Engineer: The target is a DNA-binding PucR family transcriptional regulator from Streptomyces.

Target sequence: MSVWFHADDLGALALLAQLIAPGAEPPPDVRDLERAAADSPWMLATLHAVATTASLRSAAIGVNVHHSTLQDRLTHAEALLGWPVRTPRGRLRLHLALTLRHLARGGA

Starting nanobody, numbered sequentially along its chain: QLQLVESGGGLVQAGGSMRLSCAASGTFSFKSMGWHRQAPGKQRELVAKIQNGDIYYDDSVKGRFTISRDNTKNTVYLQMNSLKVEDTAVYYCAAIEDGDKSTLYWGQGTQVTVSS

In silico complex, binder last:
Amino acid sequence: MSVWFHADDLGALALLAQLIAPGAEPPPDVRDLERAAADSPWMLATLHAVATTASLRSAAIGVNVHHSTLQDRLTHAEALLGWPVRTPRGRLRLHLALTLRHLARGGA
Amino acid sequence: QLQLVESGGGLVQAGGSMRLSCAASGTFSFKSMGWHRQAPGKQRELVAKIQNGDIYYDDSVKGRFTISRDNTKNTVYLQMNSLKVEDTAVYYCAAIEDGDKSTLYWGQGTQVTVSS
Repeated sequence: MSVWFHADDLGALALLAQLIAPGAEPPPDVRDLERAAADSPWMLATLHAVATTASLRSAAIGVNVHHSTLQDRLTHAEALLGWPVRTPRGRLRLHLALTLRHLARGGA
Repeated sequence: QLQLVESGGGLVQAGGSMRLSCAASGTFSFKSMGWHRQAPGKQRELVAKIQNGDIYYDDSVKGRFTISRDNTKNTVYLQMNSLKVEDTAVYYCAAIEDGDKSTLYWGQGTQVTVSS
């Protein structure tokens, strides 16, 4: 099951899927996200929770950690990604990177 | 043993300027170097980063701070102009080693204090 999509959400995503060719070099944000994911086993679950919940408190509940642990994880993630994930613009960028990664891995 | 060593911090008046430096010991190659900061009682936040020539700045410092890197010395700099009291923080150097593992290293931090 997609972390954040239902089949009915295919409009703009179908256009994005057309841009992801098998074997093509991944977009830079996807490459950086894959690197971050390889660094820590908690990375993708934590970043998905941040992207898909209304608050960092809700994200911490979703991955079953204290707020301070979530903040430490996000500091680490931001250092690896090179852009913030705790701002509105950063959350949008994170959403797009996670979506593109999902499409590249099996949405084709 | 890899060490990142920050220098250049200290006390400065609001409106002033300061330059931070971070030098990596040894012969390591880094794909990215950058700066984070932590104000008292707040979370450590990303300030600026250079990765493969691409530069990021936090919105609160754009136009005032400039990051640059000397690849021949494994050194990254942060020029901070038009400093504000809210820029007061411990500033940490961060670097990601070149290679497959993407190991993240932190410096020990340097205090920047901006007085009114």

Analyst: All structures and binding outcomes here are computed predictions, not measurements.

Engineer: The first trial makes Y56K, S102G and L104D in the binder. Y56 rests against target W83 and P84, S102 against R35, and L104 against H76 and A79. Would these mutations likely compromise the binder's hold?

Analyst: Yes, the predicted hold weakens, so the start remains the running best. The variant has no reliable pose. Putting charges in place of two large packing side chains may be the cost.

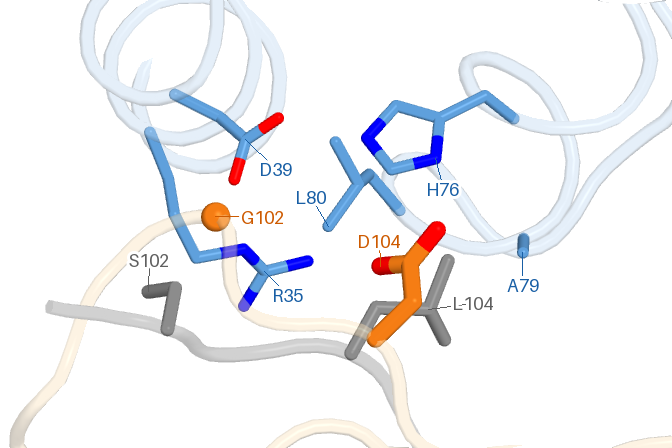
L104D and S102G are laid onto the earlier pose near target R35, H76 and A79, with old side chains gray, new ones orange and target residues blue. Here and below, any dashes link polar atoms that lie close in one sampled model; the description keeps to bonds found in a majority of the models.

Engineer: In CDR3, I96 touches target L80, beside L104 on target H76 and A79. Tell me what I96R with L104K does to predicted affinity.

Analyst: It lowers it, and neither is kept. The binder's placement becomes uncertain. I would infer that the nonpolar patch at target A79 and L80 is a poor home for charged side chains.

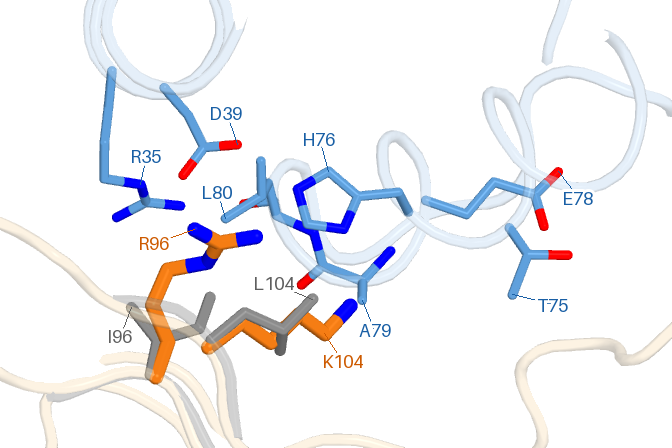
L104K and I96R are overlaid on the earlier pose by target H76, A79 and L80.

Engineer: In CDR1, F30 has no steady target contact, and K31 sits near target R35, also positive. Is the F30L, K31Y variant predicted to bind more strongly?

Analyst: Yes, it is predicted to bind far more strongly and becomes the running best. Y31 hydrogen-bonds to target D32 and lies against D32 and R35, while L30 makes no steady contact. Binder Q51 gains hydrogen bonds to the target backbone at L80 and L81, and S102 hydrogen-bonds to R35. Relief of charge repulsion is a plausible reason, though F30L could contribute indirectly.

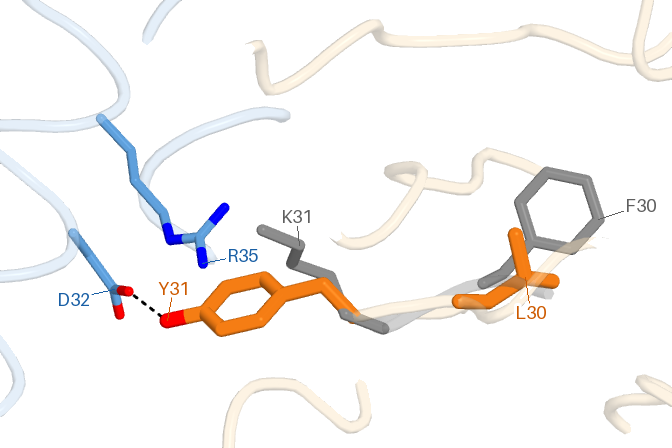
K31Y and F30L are shown with target D32 and R35.

Engineer: Binder K49 hydrogen-bonds to the backbone of target A79, and Q51 to D32 and the L80 and L81 backbone. L104 touches target H76, A79 and L80. How is binding expected to shift, if at all, with K49M, Q51L and L104T?

Analyst: Predicted binding shifts sharply downward, so the running best stands. No dependable pose emerges. Methionine and leucine cannot make those side-chain hydrogen bonds, and threonine offers less nonpolar surface, so any of the three could be responsible.

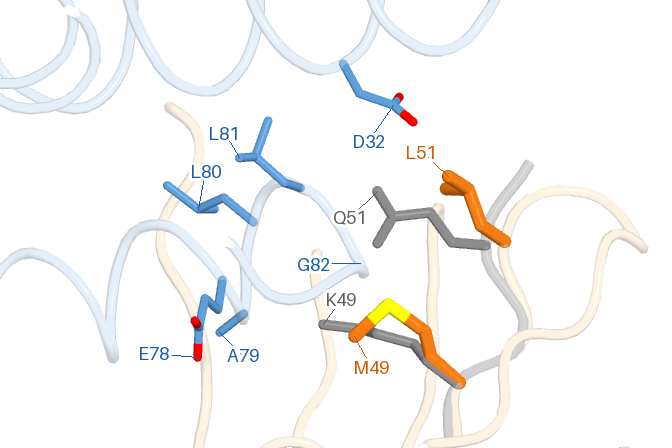
Q51L and K49M are placed on the earlier pose near target D32, A79, L80 and L81.

Engineer: Binder Y31 meets target D32 and R35, Y56 covers W83 and P84, and G99 in CDR3 just grazes R35. Do Y31E, Y56I and G99K strengthen the modelled hold?

Analyst: No, modelled binding gets much weaker, and all are dropped. Without a trustworthy pose, I can only suspect the loss of two aromatic rings, or the new lysine near target R35.

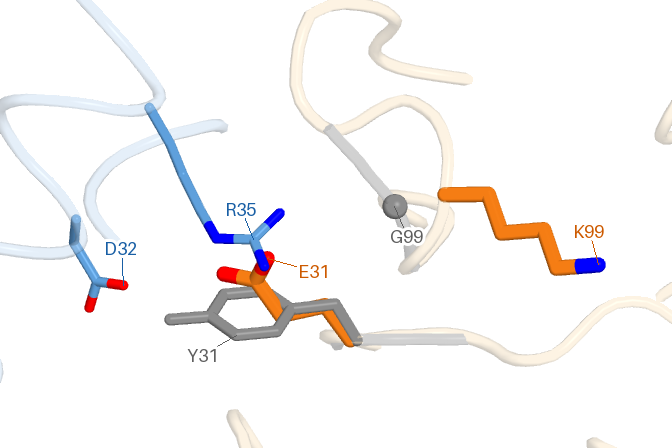
Y31E and G99K are laid onto the earlier pose beside target D32 and R35.

Engineer: Y56S and G99Y again replace the ring on target W83 and P84 and the glycine skimming R35. Would they likely compromise the hold?

Analyst: Yes, severely in the prediction, so neither carries forward. The new contacts are unresolved. Serine is probably too small to cover the tryptophan and proline, and replacing glycine may restrict the shape of CDR3.

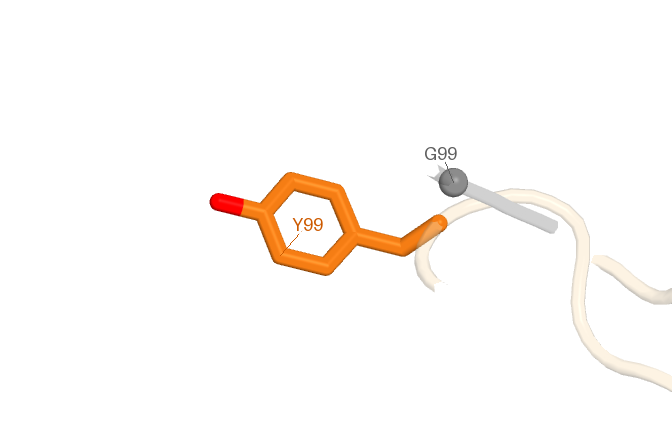
G99Y is shown on the earlier pose, with no target residue close enough to draw.

Engineer: In CDR2, N52 lightly brushes target R31, D54 brushes target P28, and Y56 lies on W83 and P84. Tell me what N52I, D54E and Y56R do to computed affinity.

Analyst: They lower computed affinity greatly and are set aside. The binder cannot be placed with confidence. Y56 has the most substantial contacts to lose, making its replacement the natural suspect, but it is not tested alone.

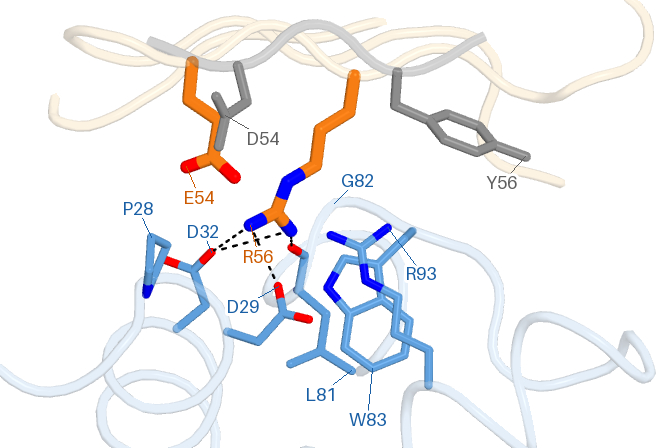
Y56R and D54E appear with target P28, D29, G82 and W83.

Engineer: Binder S32 has no steady target contact, G99 grazes target R35, and S102 hydrogen-bonds to it. Is the S32F, G99E, S102E variant predicted to bind more strongly?

Analyst: No, it is predicted to bind far more weakly, and the running best stays. Glutamates might seem good partners for target R35, but no credible pose shows such pairing. They may fit poorly with target D39 nearby, or the bulky phenylalanine may disturb CDR1.

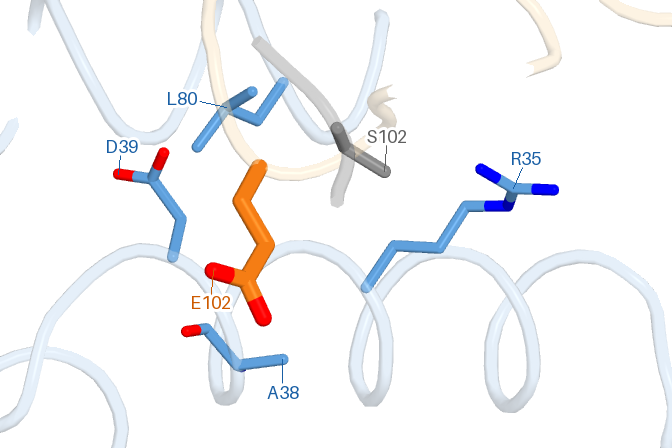
S102E is overlaid on the earlier pose among target R35, A38, D39 and L80.

Engineer: Binder Y31 hydrogen-bonds to target D32 and leans on R35, the hydrogen-bond partner of S102. Could you tell me how predicted binding shifts with Y31R and S102Y?

Analyst: It shifts far downward in the prediction, so both are dropped. Binder R31 forms a salt bridge with target D32 but sits close to R35. Y102 hydrogen-bonds to and lies against R35, while binder Q51 loses its bonds to the target backbone. Renewed repulsion may outweigh the salt bridge, since a charge feels all its neighbours.

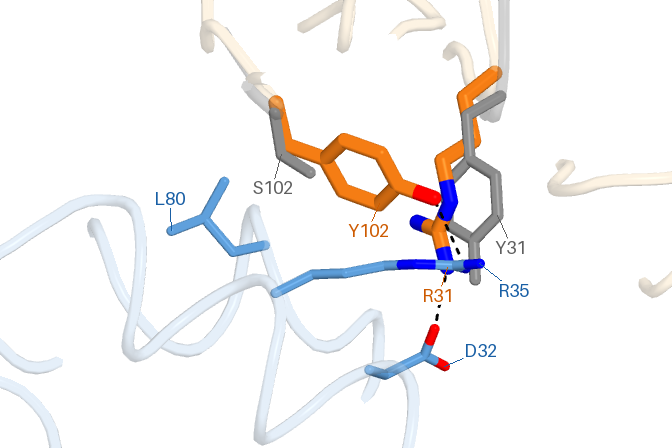
Y31R and S102Y are shown with target D32, R35 and L80.

Engineer: In CDR3, D98 forms a salt bridge with target R35, S102 hydrogen-bonds to the same arginine, and K101 has no steady contact. Do D98S, K101R and S102P strengthen the predicted hold?

Analyst: No, predicted binding gets weaker, and none is kept. S98 and R101 have no steady target partner, while P102 rests against target R35 and D39. That packing probably fails to repay the lost salt bridge and hydrogen bond.

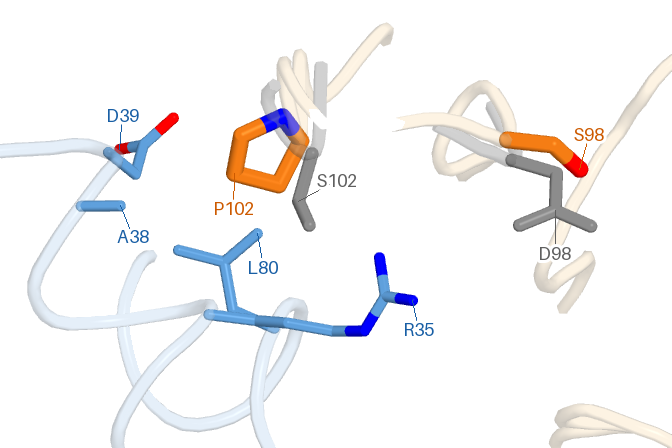
S102P and D98S appear with target R35, A38 and D39.

Engineer: Binder K49 hydrogen-bonds to the backbone of target A79, and N52 only just reaches target R31. Would K49E with N52D likely compromise the hold?

Analyst: Yes, the expected hold is far weaker, leaving the running best unchanged. There is no reliable pose to inspect. Lysine can donate a hydrogen bond to a backbone carbonyl and glutamate cannot, which may explain part of the loss.

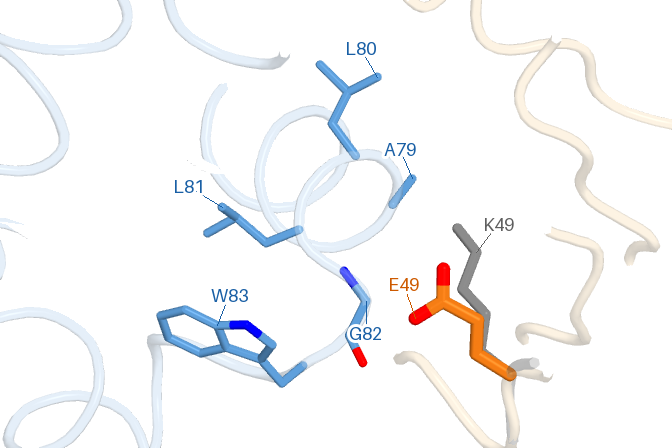
K49E is placed on the earlier pose near target A79, L80 and G82.

Engineer: Binder Q51 bonds to target D32 and the L80 and L81 backbone, while G99 skims R35. Tell me what Q51I with G99S does to modelled affinity.

Analyst: Modelled affinity falls steeply, and the pair is discarded. The placement is uncertain, but isoleucine would leave glutamine's polar partners unsatisfied. Losing glycine's flexibility could also matter.

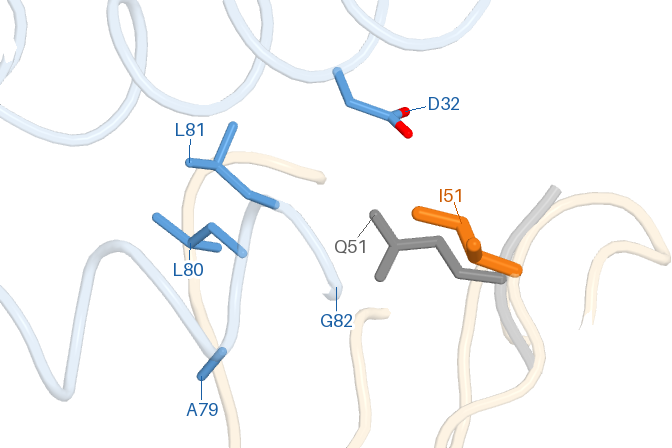
Q51I is laid onto the earlier pose by target D32, L80 and L81.

Engineer: Binder S32 lacks a steady contact, Q51 bonds to target D32 and nearby backbone, and D98 pairs with target R35. Is the S32T, Q51R, D98S variant predicted to bind more strongly?

Analyst: No, the prediction is much weaker binding, so none is adopted. Its contacts cannot be read with confidence. Adding a positive charge near target R35 while removing that residue's acidic partner is plausibly unfavorable.

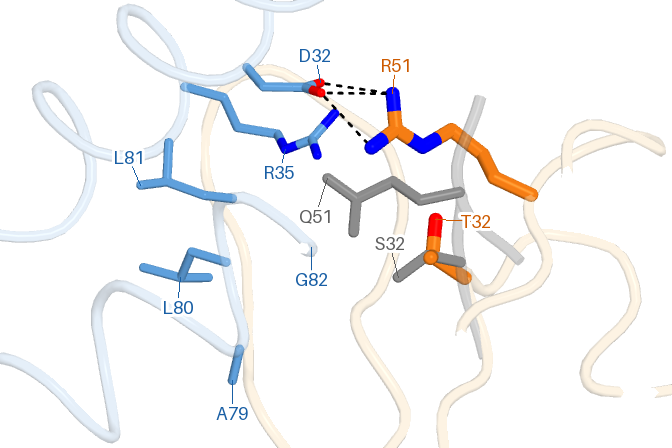
Q51R and S32T are shown with target D32, R35, L80 and L81.

Engineer: Binder Y56 covers target W83 and P84, D98 pairs with R35, and L104 sits against H76, A79 and L80. How does computed binding shift, if at all, with Y56F, D98N and L104F?

Analyst: Computed binding drops a long way, and the running best holds. No convincing pose results. Asparagine gives up the charge needed for the salt bridge, and F104 may crowd the target helix. Y56F preserves the ring, though this trial cannot separate the three.

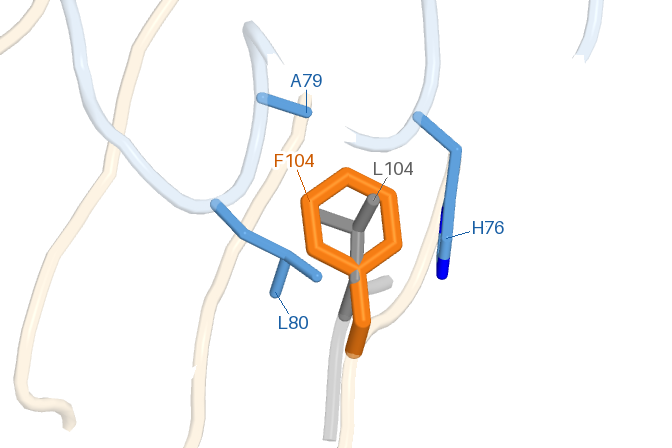
L104F appears with target H76, A79 and L80.

Engineer: Binder Y31, D98 and S102 all contact target R35, and Y31 also bonds to D32. Do Y31K, D98R and S102G strengthen the expected hold?

Analyst: No, binding is expected to get far weaker, and they are dropped. The pose is unresolved, but two new positive charges around target R35 would probably repel it.

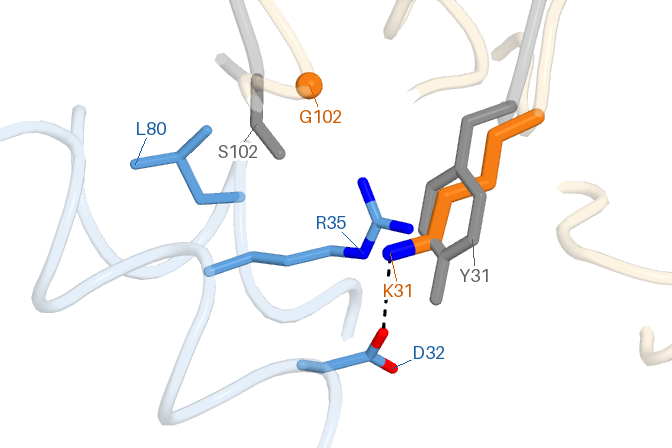
Y31K and S102G are shown beside target D32, R35 and L80.

Engineer: Now Y31K and S102G come with G99K, at the glycine grazing target R35, leaving the D98 side chain in place. Would that likely compromise the hold?

Analyst: Yes, the predicted loss is again large, with no dependable pose and no change of running best. Keeping binder D98 is not enough, perhaps because two lysines now approach target R35 and the S102 hydrogen bond is gone.

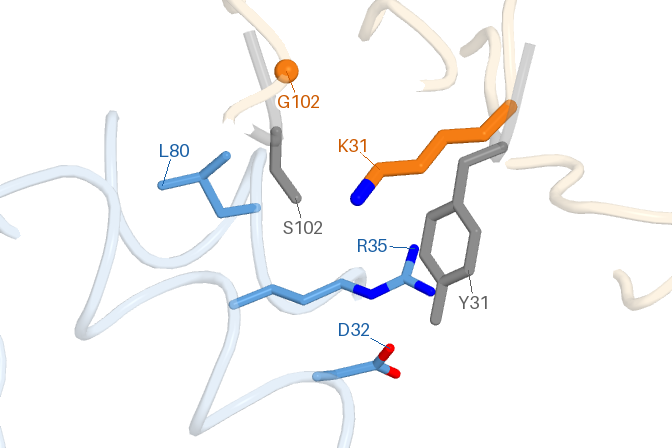
Target D32, R35 and L80 are drawn with this variant's Y31K and S102G.

Engineer: Binder Y31 meets target D32 and R35, K49 bonds to the A79 backbone, and Y56 lies on W83 and P84. Tell me what Y31L, K49R and Y56F do to predicted affinity.

Analyst: They raise predicted affinity, and this becomes the running best. L31 touches target R35 without bonding to D32. R49 lies against target G82 and hydrogen-bonds to its backbone, and F56 keeps the contact with W83 and P84. Binder R44 gains a backbone hydrogen bond to target T75, while Q51 loses its bonds to the L80 and L81 backbone.

No single mutation can take the credit. Still, neither tyrosine hydroxyl seems essential: uncharged packing at 31 and a ring at 56 appear sufficient here, while arginine remains a hydrogen-bond donor at 49.

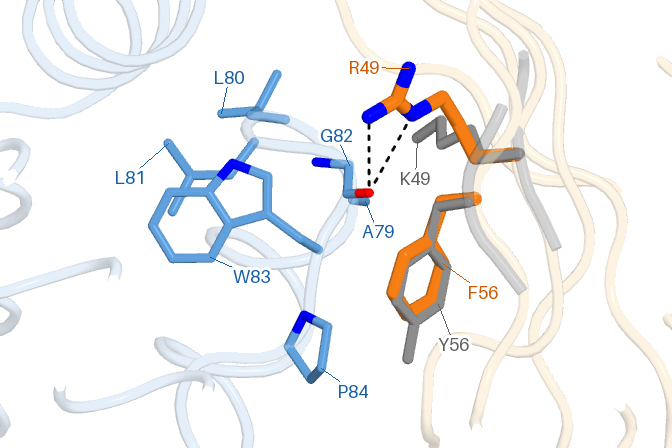
Y56F and K49R are shown with target A79, G82, W83 and P84.

Engineer: In this running best, Q51 hydrogen-bonds to target D32 and S102 rests against R35. Is the Q51Y, S102D variant predicted to bind more strongly?

Analyst: No, it is predicted to bind much more weakly, so neither stays. The binder has no reliable placement. Tyrosine may be too bulky for glutamine's site, and an acid at 102 again fails to rescue a variant despite target R35 nearby.

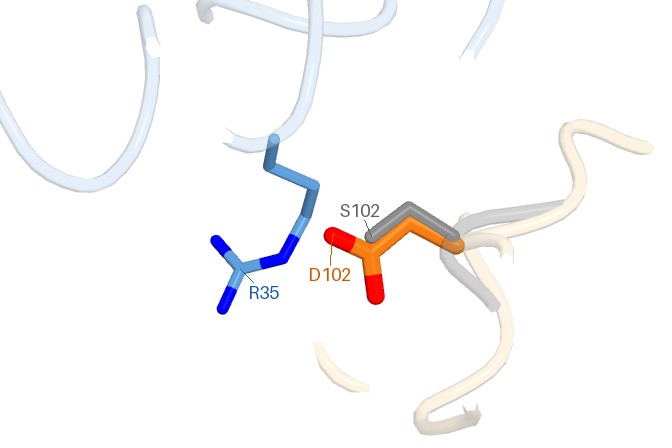
S102D is overlaid on the earlier pose next to target R35.

Engineer: Binder S32 has no steady contact, R49 bonds to the backbone of target G82, and Q51 to target D32. Could you tell me how modelled binding shifts with S32T, R49K and Q51R?

Analyst: Modelled binding shifts sharply downward, and the running best is retained. T32 still has no steady partner. K49 hydrogen-bonds to the target backbone at A79 and L80 and touches G82. R51 forms a salt bridge with target D32 but comes close to R35. As with arginine at binder position 31, repulsion may outweigh the bridge, although the other mutations could share the blame.

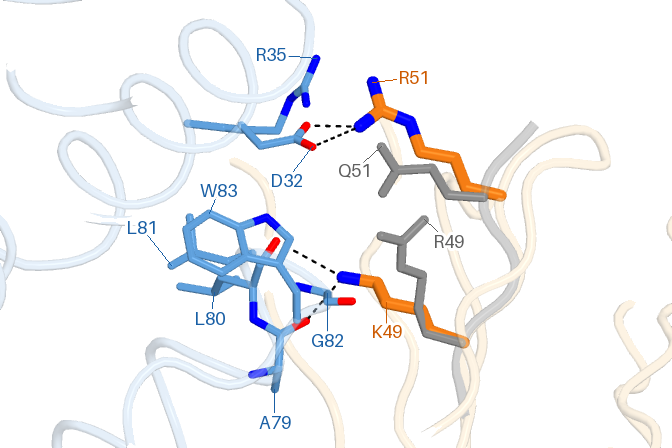
R49K and Q51R appear with target D32, R35, A79, L80 and G82.

Engineer: Which design ranks best overall?

Analyst: The one carrying F30L, K31L, K49R and Y56F relative to the start. It is predicted to bind far better than the start, with moderate confidence in its interface.

Final sequence: QLQLVESGGGLVQAGGSMRLSCAASGTFSLLSMGWHRQAPGKQRELVARIQNGDIFYDDSVKGRFTISRDNTKNTVYLQMNSLKVEDTAVYYCAAIEDGDKSTLYWGQGTQVTVSS

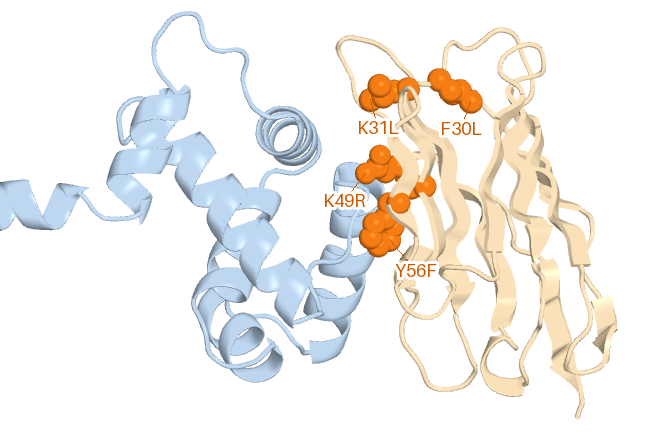
The whole final complex shows the target in pale blue and the binder in pale orange, with side chains that differ from the start as orange spheres.

Engineer: What does this target want from a binder?

Analyst: The mutations come in groups, so preferences at single positions are inferences. Around target D32 and R35, the predictions favor an uncharged packing residue at binder position 31, leucine or tyrosine, and glutamine at 51 to bond with D32. They also favor keeping D98, G99 and S102 in CDR3.

Along the target's helix end and following loop, they favor aliphatic binder residues at 96 and 104 against L80 and its neighbours, a long donor such as arginine or lysine at 49 for the backbone from A79 to G82, and an aromatic ring at 56 on W83 and P84. Binder framework residues H36, Q43, R44, L46 and W106 add packing, and D59 pairs with target R89, though no trial varies them.

The predictions argue against positive charges near target R35, even when they reach D32, and against charges on the A79 and L80 patch. They also disfavor variants that give up the binder's ring at 56, donor at 49 or glutamine at 51.